# Reshaping a nanobody against a clostridial TetR-like domain

The target is a TetR-like C-terminal domain-containing protein from Clostridium sp., and the sequence used here may be a single domain of it. The site is a largely helical surface rich in isoleucine and leucine, with charged side chains and short loops around it.

Target sequence: MDYTFIEKLKDAIRHCKIPLDTTSSEIEAHYCISFAISGCIGVIQKWLEDDMKTSPKNMAEITVKLL

Starting nanobody (VHH): DVQLVESGGGLVQAGGSLRLSCAASGFTFNTIYDYWGRQAPGKGREWVSGIASNDGSTAYASSVKGRFTISRDNAKNTLYLQMNNLKPEDTALYYCVKLVLKFDPDTGSLYLEDYWGQGTQVTVSS

This is the structural model for those sequences.
Amino acid sequence: MDYTFIEKLKDAIRHCKIPLDTTSSEIEAHYCISFAISGCIGVIQKWLEDDMKTSPKNMAEITVKLL
Amino acid sequence: DVQLVESGGGLVQAGGSLRLSCAASGFTFNTIYDYWGRQAPGKGREWVSGIASNDGSTAYASSVKGRFTISRDNAKNTLYLQMNNLKPEDTALYYCVKLVLKFDPDTGSLYLEDYWGQGTQVTVSS
């Protein structure tokens, strides 16, 4: 795995904001975090199953749109 | 403090086997993915195999499929890589990586952080 992918993935996740800071109850926050964790794992696994054919930049852009 | 320590590397003849271990300590964060990478002399780092924290599903680089098996023992906080039918092109420094999802309560943001070990050398002679 290229260093560039990991850094771009970190950047993509930084653009994901979970609305824990404004309106969420503690219960809602836990579900949002669980959703984000599962989503990140799913994106990483799919990308790896595709032999990383999609560029790290495209993966970051896709991840931002999904979250 | 997260600390990752690899072991099990060494010199082995082509066709041989090795089992790498990565002992983790100081887990206080949501791990989402564990993986092994390697760096051969004069080459960039290459992802080898990973295992997801949620359901234990595994993935392999095409160059090692059928020869390498990743596994994890959660009771021992240890990640393994069983390497069979080793080839000279498998010669590399092997390292484990833990991807962790962290939450910053001050900004309400999620971010990934990676932790890695120092690596263990695997040398496969022809």
């Amino acid at each position: 795995m290229d260093y560039t992918f990991i850094e771009k993935l970190k950047d993509a996740i930084r653009h994901c904001k979970i609305p824990l800071d404004t309106t969420s109850s503690e219960i809602e926050a836990h579900y949002c975090i669980s959703f984000a964790i599962s989503g990140c794992i799913g994106v990483i696994q799919k990308w790896l199953e595709d032999d990383m054919k999609t560029s790290p930049k495209n993966m970051a852009e896709i991840t931002v749109k999904l979250l | 403090d997260v600390q990752l320590v690899e072991s099990g590397g060494g010199l082995v003849q082509a066709g041989g086997s090795l089992r790498l271990s990565c002992a983790a300590s100081g887990f206080t964060f949501n791990t989402i993915y564990d993986y092994w990478g390697r760096q051969a002399p004069g080459k960039g780092r290459e992802w080898v195999s990973g295992i997801a924290s949620n359901d234990g599903s595994t993935a392999y680089a095409s160059s090692v499929k059928g020869r390498f098996t990743i596994s994890r023992d959660n009771a021992k906080n240890t990640l393994y890589l069983q390497m069979n039918n080793l080839k000279p092109e498998d010669t590399a420094l092997y390292y484990c990586v833990k991807l962790v999802l962290k939450f910053d309560p001050d900004t309400g943001s999620l971010y990934l952080e990676d932790y890695w070990g120092q690596g263990t050398q695997v040398t496969v002679s022809s």

Residues are numbered sequentially along each chain, not by an antibody scheme. All structures and outcomes here are computed predictions of the interface, and none has been checked by experiment.

Each design is built from, and compared with, the best one so far, called the incumbent. Substitutions are always in the binder. The first incumbent is the starting nanobody, which has no reliably modelled position on the target.

## Across the CDR loops

Design 1, I32F/D55H/S57D/L110E, leaves predicted binding about level. In its model, F32 in CDR1 rests against target I13 and I41, and D57 in CDR2 makes a backbone hydrogen bond with target Q45. H55 and E110 only graze the surface. These contacts bring no clear advantage, so the start remains the incumbent.

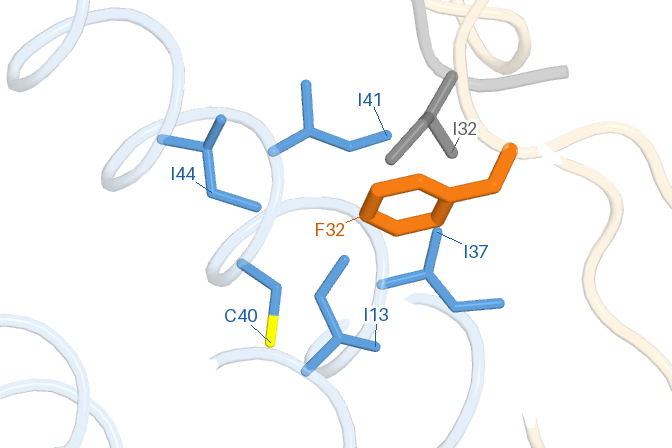
I32F near target I13, I37 and I41, with the old side chain gray, the new one orange and target residues blue. Only one of the repeated predictions is pictured each time, with dashes for its possible hydrogen bonds; the text follows the consensus of the predictions, so the two can differ.

Design 2, N30D/Y35T/L110D/D114F, gives a predicted loss. It adds acids to CDR1 and CDR3, shrinks one aromatic residue and introduces another. Neither version settles convincingly on the target, so contacts cannot explain the result.

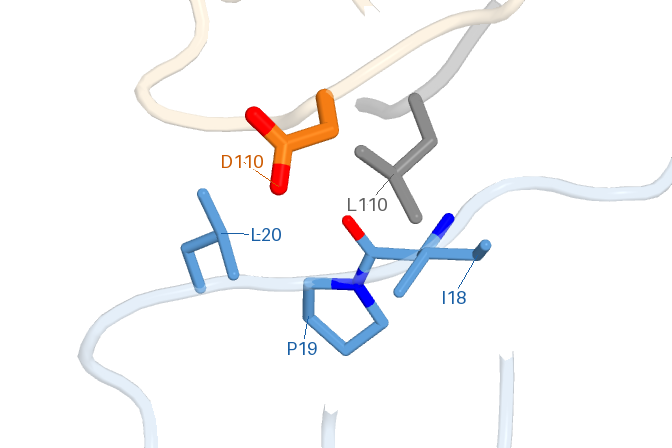
L110D near target I18, P19 and L20, with the old binder overlaid on the new pose.

With L101Y/S109V/L112R, design 3 also comes out as a predicted loss. Two CDR3 leucines give way to larger, more polar residues, which might suit a greasy surface poorly, but the placement is too uncertain to tell.

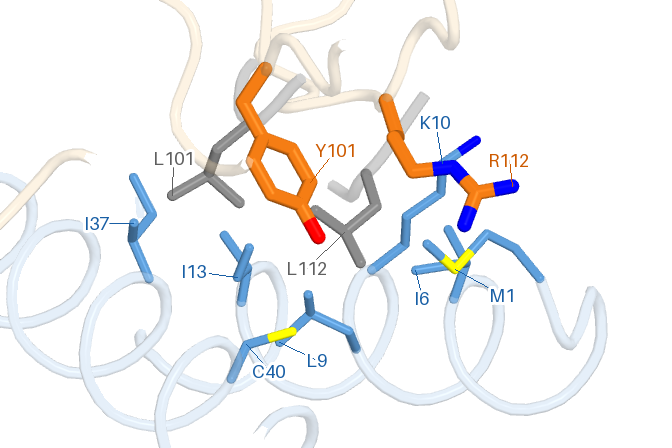
L101Y and L112R with target I6, L9, K10, I13 and I37.

Design 4 carries Y33H/F103K/L110T/L112Y, and the prediction is again a loss. The substitutions make CDR1 and CDR3 more polar, and no dependable binding mode emerges.

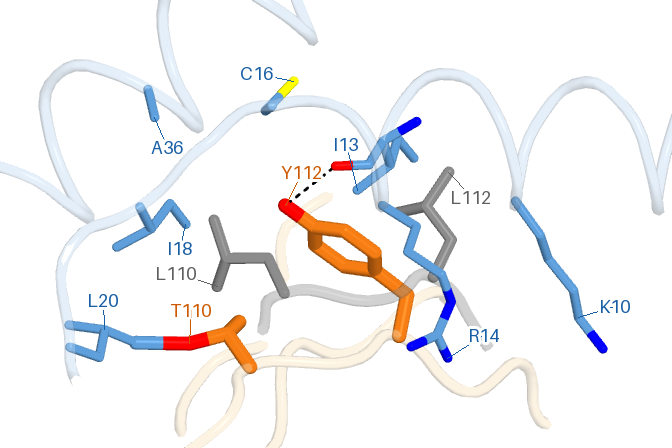
L112Y and L110T with target K10, I13, C16 and I18.

S57M/Y111G makes little predicted difference in design 5. M57 in CDR2 lies against target Q45, while G111 in CDR3 just brushes target I13. The start is retained.

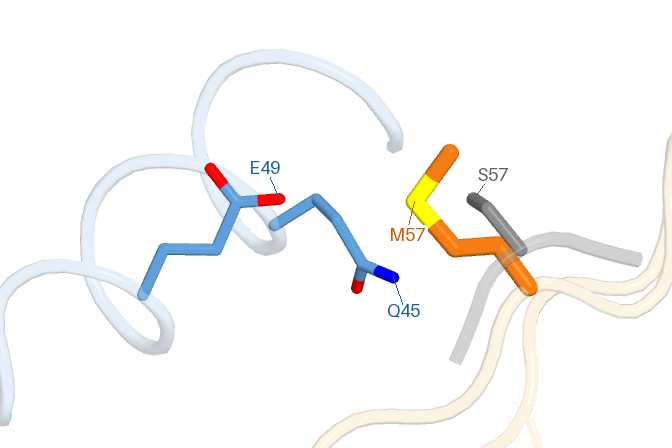
S57M beside target Q45 and E49.

For design 6, Y33G/L101E/L110Y, the result is a predicted loss. It strips a ring from CDR1, and in CDR3 it swaps leucines for an acid and a tyrosine. Its position is unresolved, leaving the cause open.

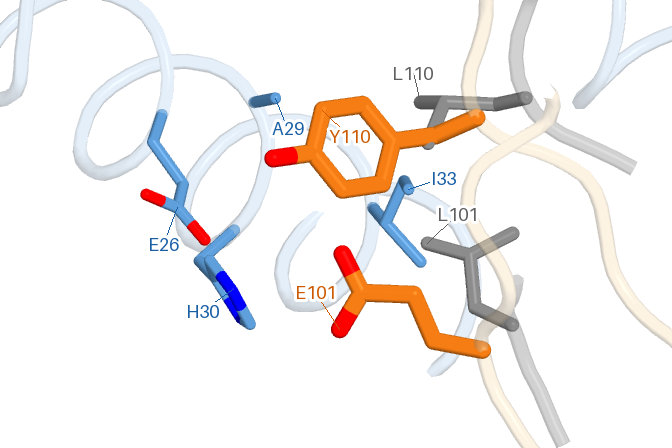
L110Y and L101E near target E26, H30 and I33, with the old binder overlaid on the new pose.

Design 7, E113M alone, is predicted to be roughly neutral. Removing this CDR3 charge does not give the nanobody a defined place to sit, and the incumbent is still the starting sequence.

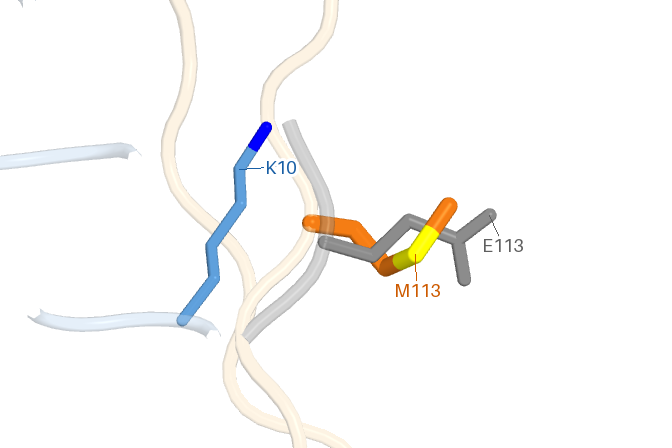
E113M near target K10.

## CDR2 and its neighbouring loops

Design 8, S53G/N54G, brings a predicted gain and becomes the incumbent. The nanobody now has an interpretable pose, although both CDR2 glycines only skim target I41, with G53 also close to target Q45. The benefit is probably indirect: removing two polar side chains may let the loop approach the helix, so that other residues can engage it.

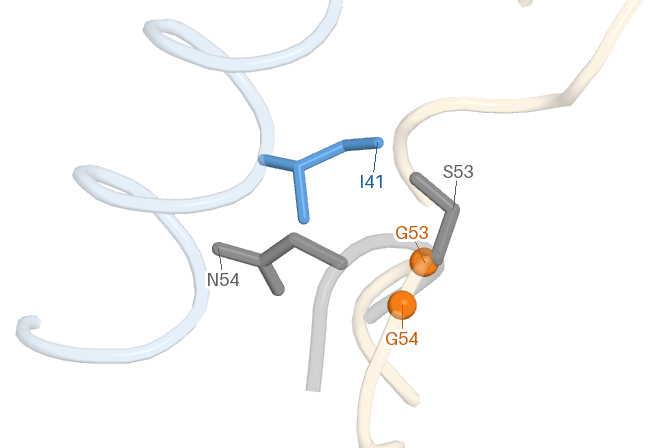
N54G and S53G near target I41, with the old binder overlaid on the new pose.

Design 9 adds I32V/D55T/S57Y/P105Y for a predicted gain, and all four are carried forward. Binder I32 had spanned target I37, C40, I41 and I44. The smaller valine keeps only I44, while binder N30 now reaches target I37 and binder L110 reaches target C40.

In CDR2, D55 had merely grazed target Q45, whereas T55 hydrogen-bonds to target E49. A neutral hydroxyl is a more natural partner for glutamate than another acid. Binder S57 had touched target Q45 and bonded to E49; Y57 leans on target L48 and E49 and extends a hydrogen bond to D51. In CDR3, Y105 covers target I33, where proline had only brushed target L20. Binder Y33, W47 and A52 give up some contact, and no single substitution can claim the gain.

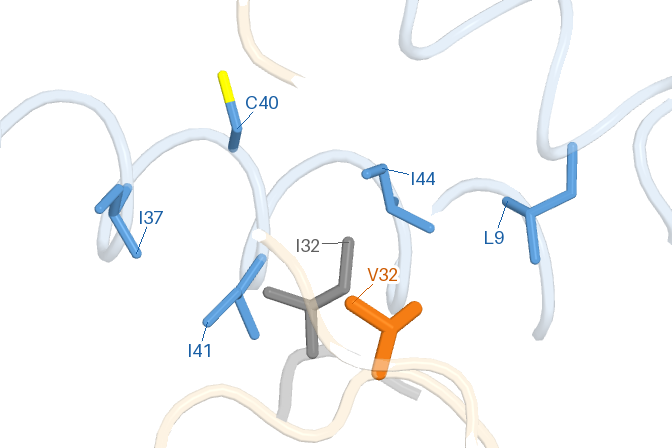
I32V among target I37, C40, I41 and I44.

Predicted binding is essentially unchanged in design 10, Y35R/T55S/L101I/D114N. R35 gives up the tyrosine's packing against target Y3 and I6, S55 drops the bond to target E49, and N114 cannot keep the salt bridge to target K10. I101 still touches target I13 and I37 but trades I41 for A36. New hydrophobic contacts from binder V32 and Y33 may compensate, and the polar bonds appear dispensable in this setting. Design 9 stays.

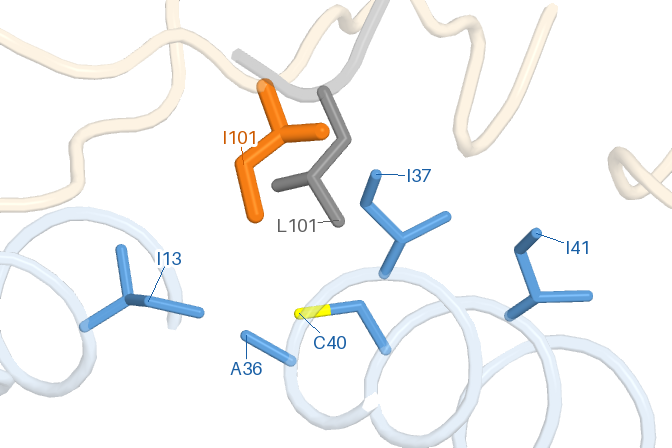
L101I among target I13, A36, I37 and I41.

Y33I/A52V/G53P earns design 11 a predicted gain and makes it the incumbent. Binder Y33 had touched target F5, I6 and L48, and isoleucine retains just L48. V52 presses against target Q45, where alanine had only skimmed L48. P53, like the glycine, makes little contact.

Binder T31 and V32 also acquire backbone hydrogen bonds with target Q45, while binder L99 and L101 lose contact with target I6 and I13, respectively. A smaller residue at 33 and a stiffer CDR2 may seat the loops better around the glutamine, though their effects cannot be separated.

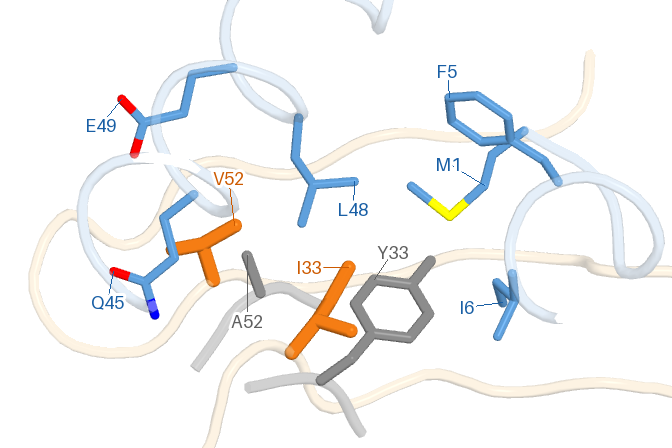
Y33I and A52V with target F5, I6, Q45 and L48.

## CDR1 and CDR3 against the helices

Design 12 makes the single substitution Y35F, a predicted gain that is kept. The CDR1 ring shifts from target Y3 and I6 to target F5 and I6. Elsewhere, binder F103, L110 and W116 pick up target L20, C16 and I6, respectively, and binder D114 no longer sits close to the like-charged target E7. Binder W47 leaves target Y3, and D114 loses some packing against target K10.

The only chemical difference is a hydroxyl, so its removal gets the credit. It plausibly lets the ring fit this nonpolar patch better and the rest of the interface adjust, although design 10 tolerated arginine here amid other changes.

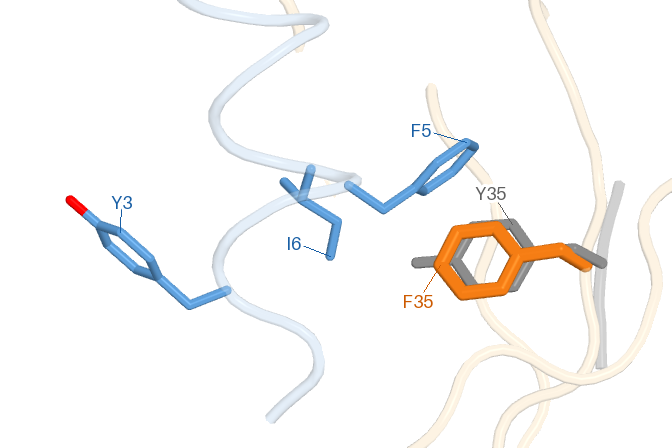
Y35F beside target Y3, F5 and I6.

Design 13, V97Q/F103L, ends in a predicted loss. At the base of CDR3, V97 had hardly reached target I6, while Q97 touches and hydrogen-bonds to target Y3. Binder F103 had bridged target I18, L20 and I33; leucine keeps I18 but exchanges the others for I37. Binder Y57 also loses its bond to target D51, and binder D114 its salt bridge to target K10. The new bond seems not to repay these changes.

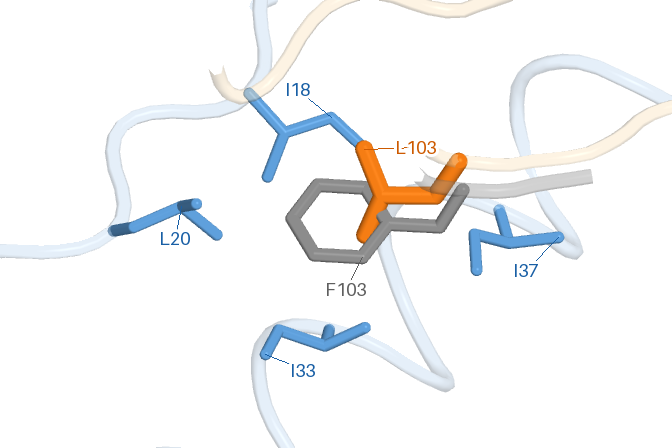
F103L among target I18, L20, I33 and I37.

A predicted loss follows V32A/F35W/Y57N/Y105H in design 14. A32 preserves the valine's contacts and adds target I41, but the bulkier W35 moves from target F5 to Y3. N57 bonds to target E49 instead of D51, and binder T55 loses its own bond to E49. H105 scarcely reaches target I33, which tyrosine had covered. With binder F103 and L110 also shedding contacts, a looser CDR3 may be part of the cost.

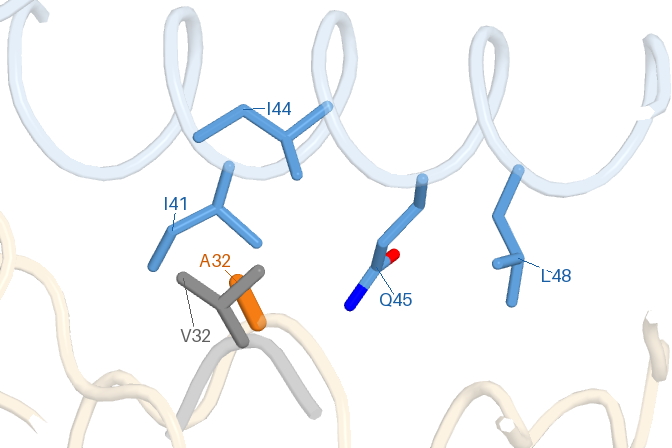
V32A near target I41, I44, Q45 and L48.

N30W, alone in design 15, produces a predicted loss. Asparagine and tryptophan both lie against target I37 and I41, so the contacts do not explain it. The large ring may be awkward to accommodate in this part of CDR1, despite its hydrophobic neighbours.

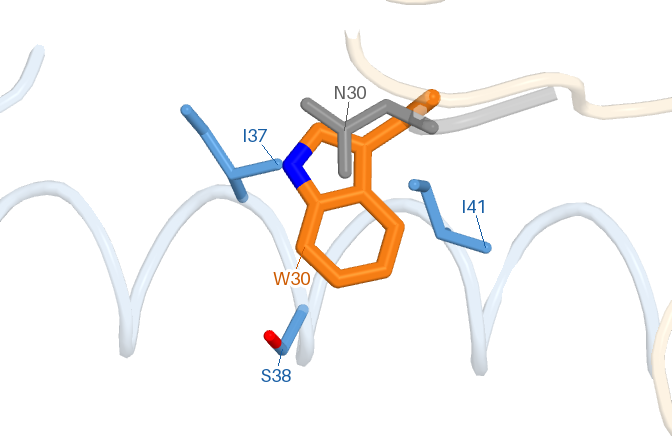
N30W beside target I37, S38 and I41.

## Both ends of the site

Design 16, V32I/T55M/Y57H/Y111K, shows a large predicted loss. I32 keeps the valine's contacts with target I44 and Q45, and K111, like the tyrosine, only grazes target I13. The clearer changes are in CDR2. M55 forfeits the bond to target E49 and finds no lasting contact, while H57 still touches E49 but no longer bonds to target D51. Losing the E49 bond was tolerated in design 10, so the damage may come from losing both together.

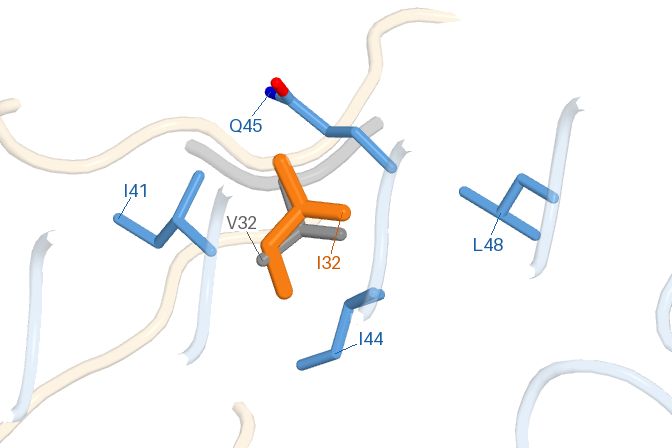
V32I near target I41, I44, Q45 and L48.

In design 17, Y57F/L99K/L101V, the predicted loss is large. F57 stays against target E49 but lacks the hydroxyl that bonded to target D51. In CDR3, K99 keeps the leucine's contact with target I6 and adds L9, placing a charged residue among nonpolar ones. V101 holds target I37 and I41 but trades C40 for I13, and binder W116 leaves target I6. The missing bond and a partly buried charge are both plausible causes.

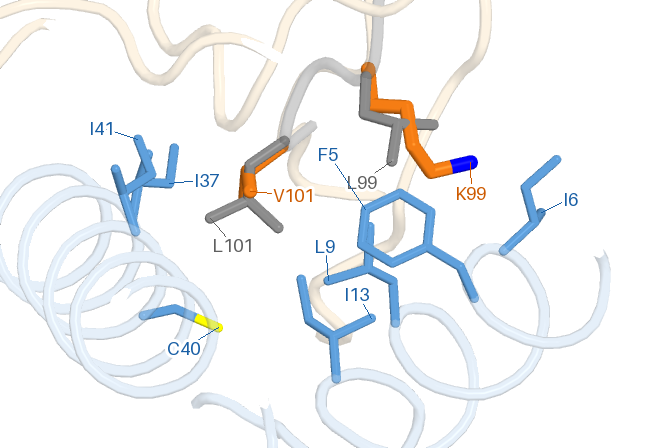
L101V and L99K with target I6, L9, I13, I37 and I41.

## The interface as a whole

Design 12 is the best overall, with a confidently modelled interface and a large predicted gain over the start. It carries I32V/Y33I/Y35F/A52V/S53P/N54G/D55T/S57Y/P105Y.

Final nanobody: DVQLVESGGGLVQAGGSLRLSCAASGFTFNTVIDFWGRQAPGKGREWVSGIVPGTGYTAYASSVKGRFTISRDNAKNTLYLQMNNLKPEDTALYYCVKLVLKFDYDTGSLYLEDYWGQGTQVTVSS

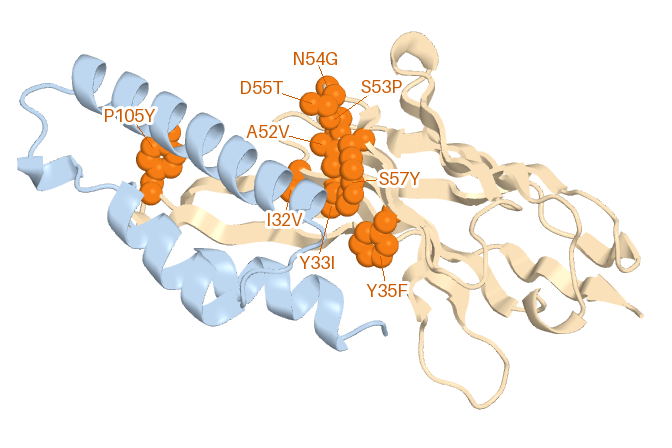
The whole final complex, with the target pale blue, the binder pale orange and side chains that differ from the start as orange spheres.

The predictions favor broad nonpolar coverage of this target, much of it from original CDR3 residues. Binder L99, L101 and L112 cover target I6, L9, I13, I37, C40 and I41. Aromatic F103 and Y105 meet the patch around target L20 and I33, and binder G108 and L110 pair backbone to backbone with target I18 and C16. Binder F35, supported by framework W47 and W116, suits target F5 and I6.

Around target I44, Q45 and L48, the models favor compact aliphatic residues at binder positions 32, 33 and 52, with proline and glycine at 53 and 54. The acidic edge at target E49 and D51 suits hydroxyl donors, T55 and Y57, while binder D114 complements target K10.

The predictions argue against tryptophan at binder position 30 and prefer phenylalanine to tyrosine at 35. Less certainly, since these substitutions came in groups, they advise against replacing Y57, shrinking the rings at 103 and 105, or putting a charge at 99.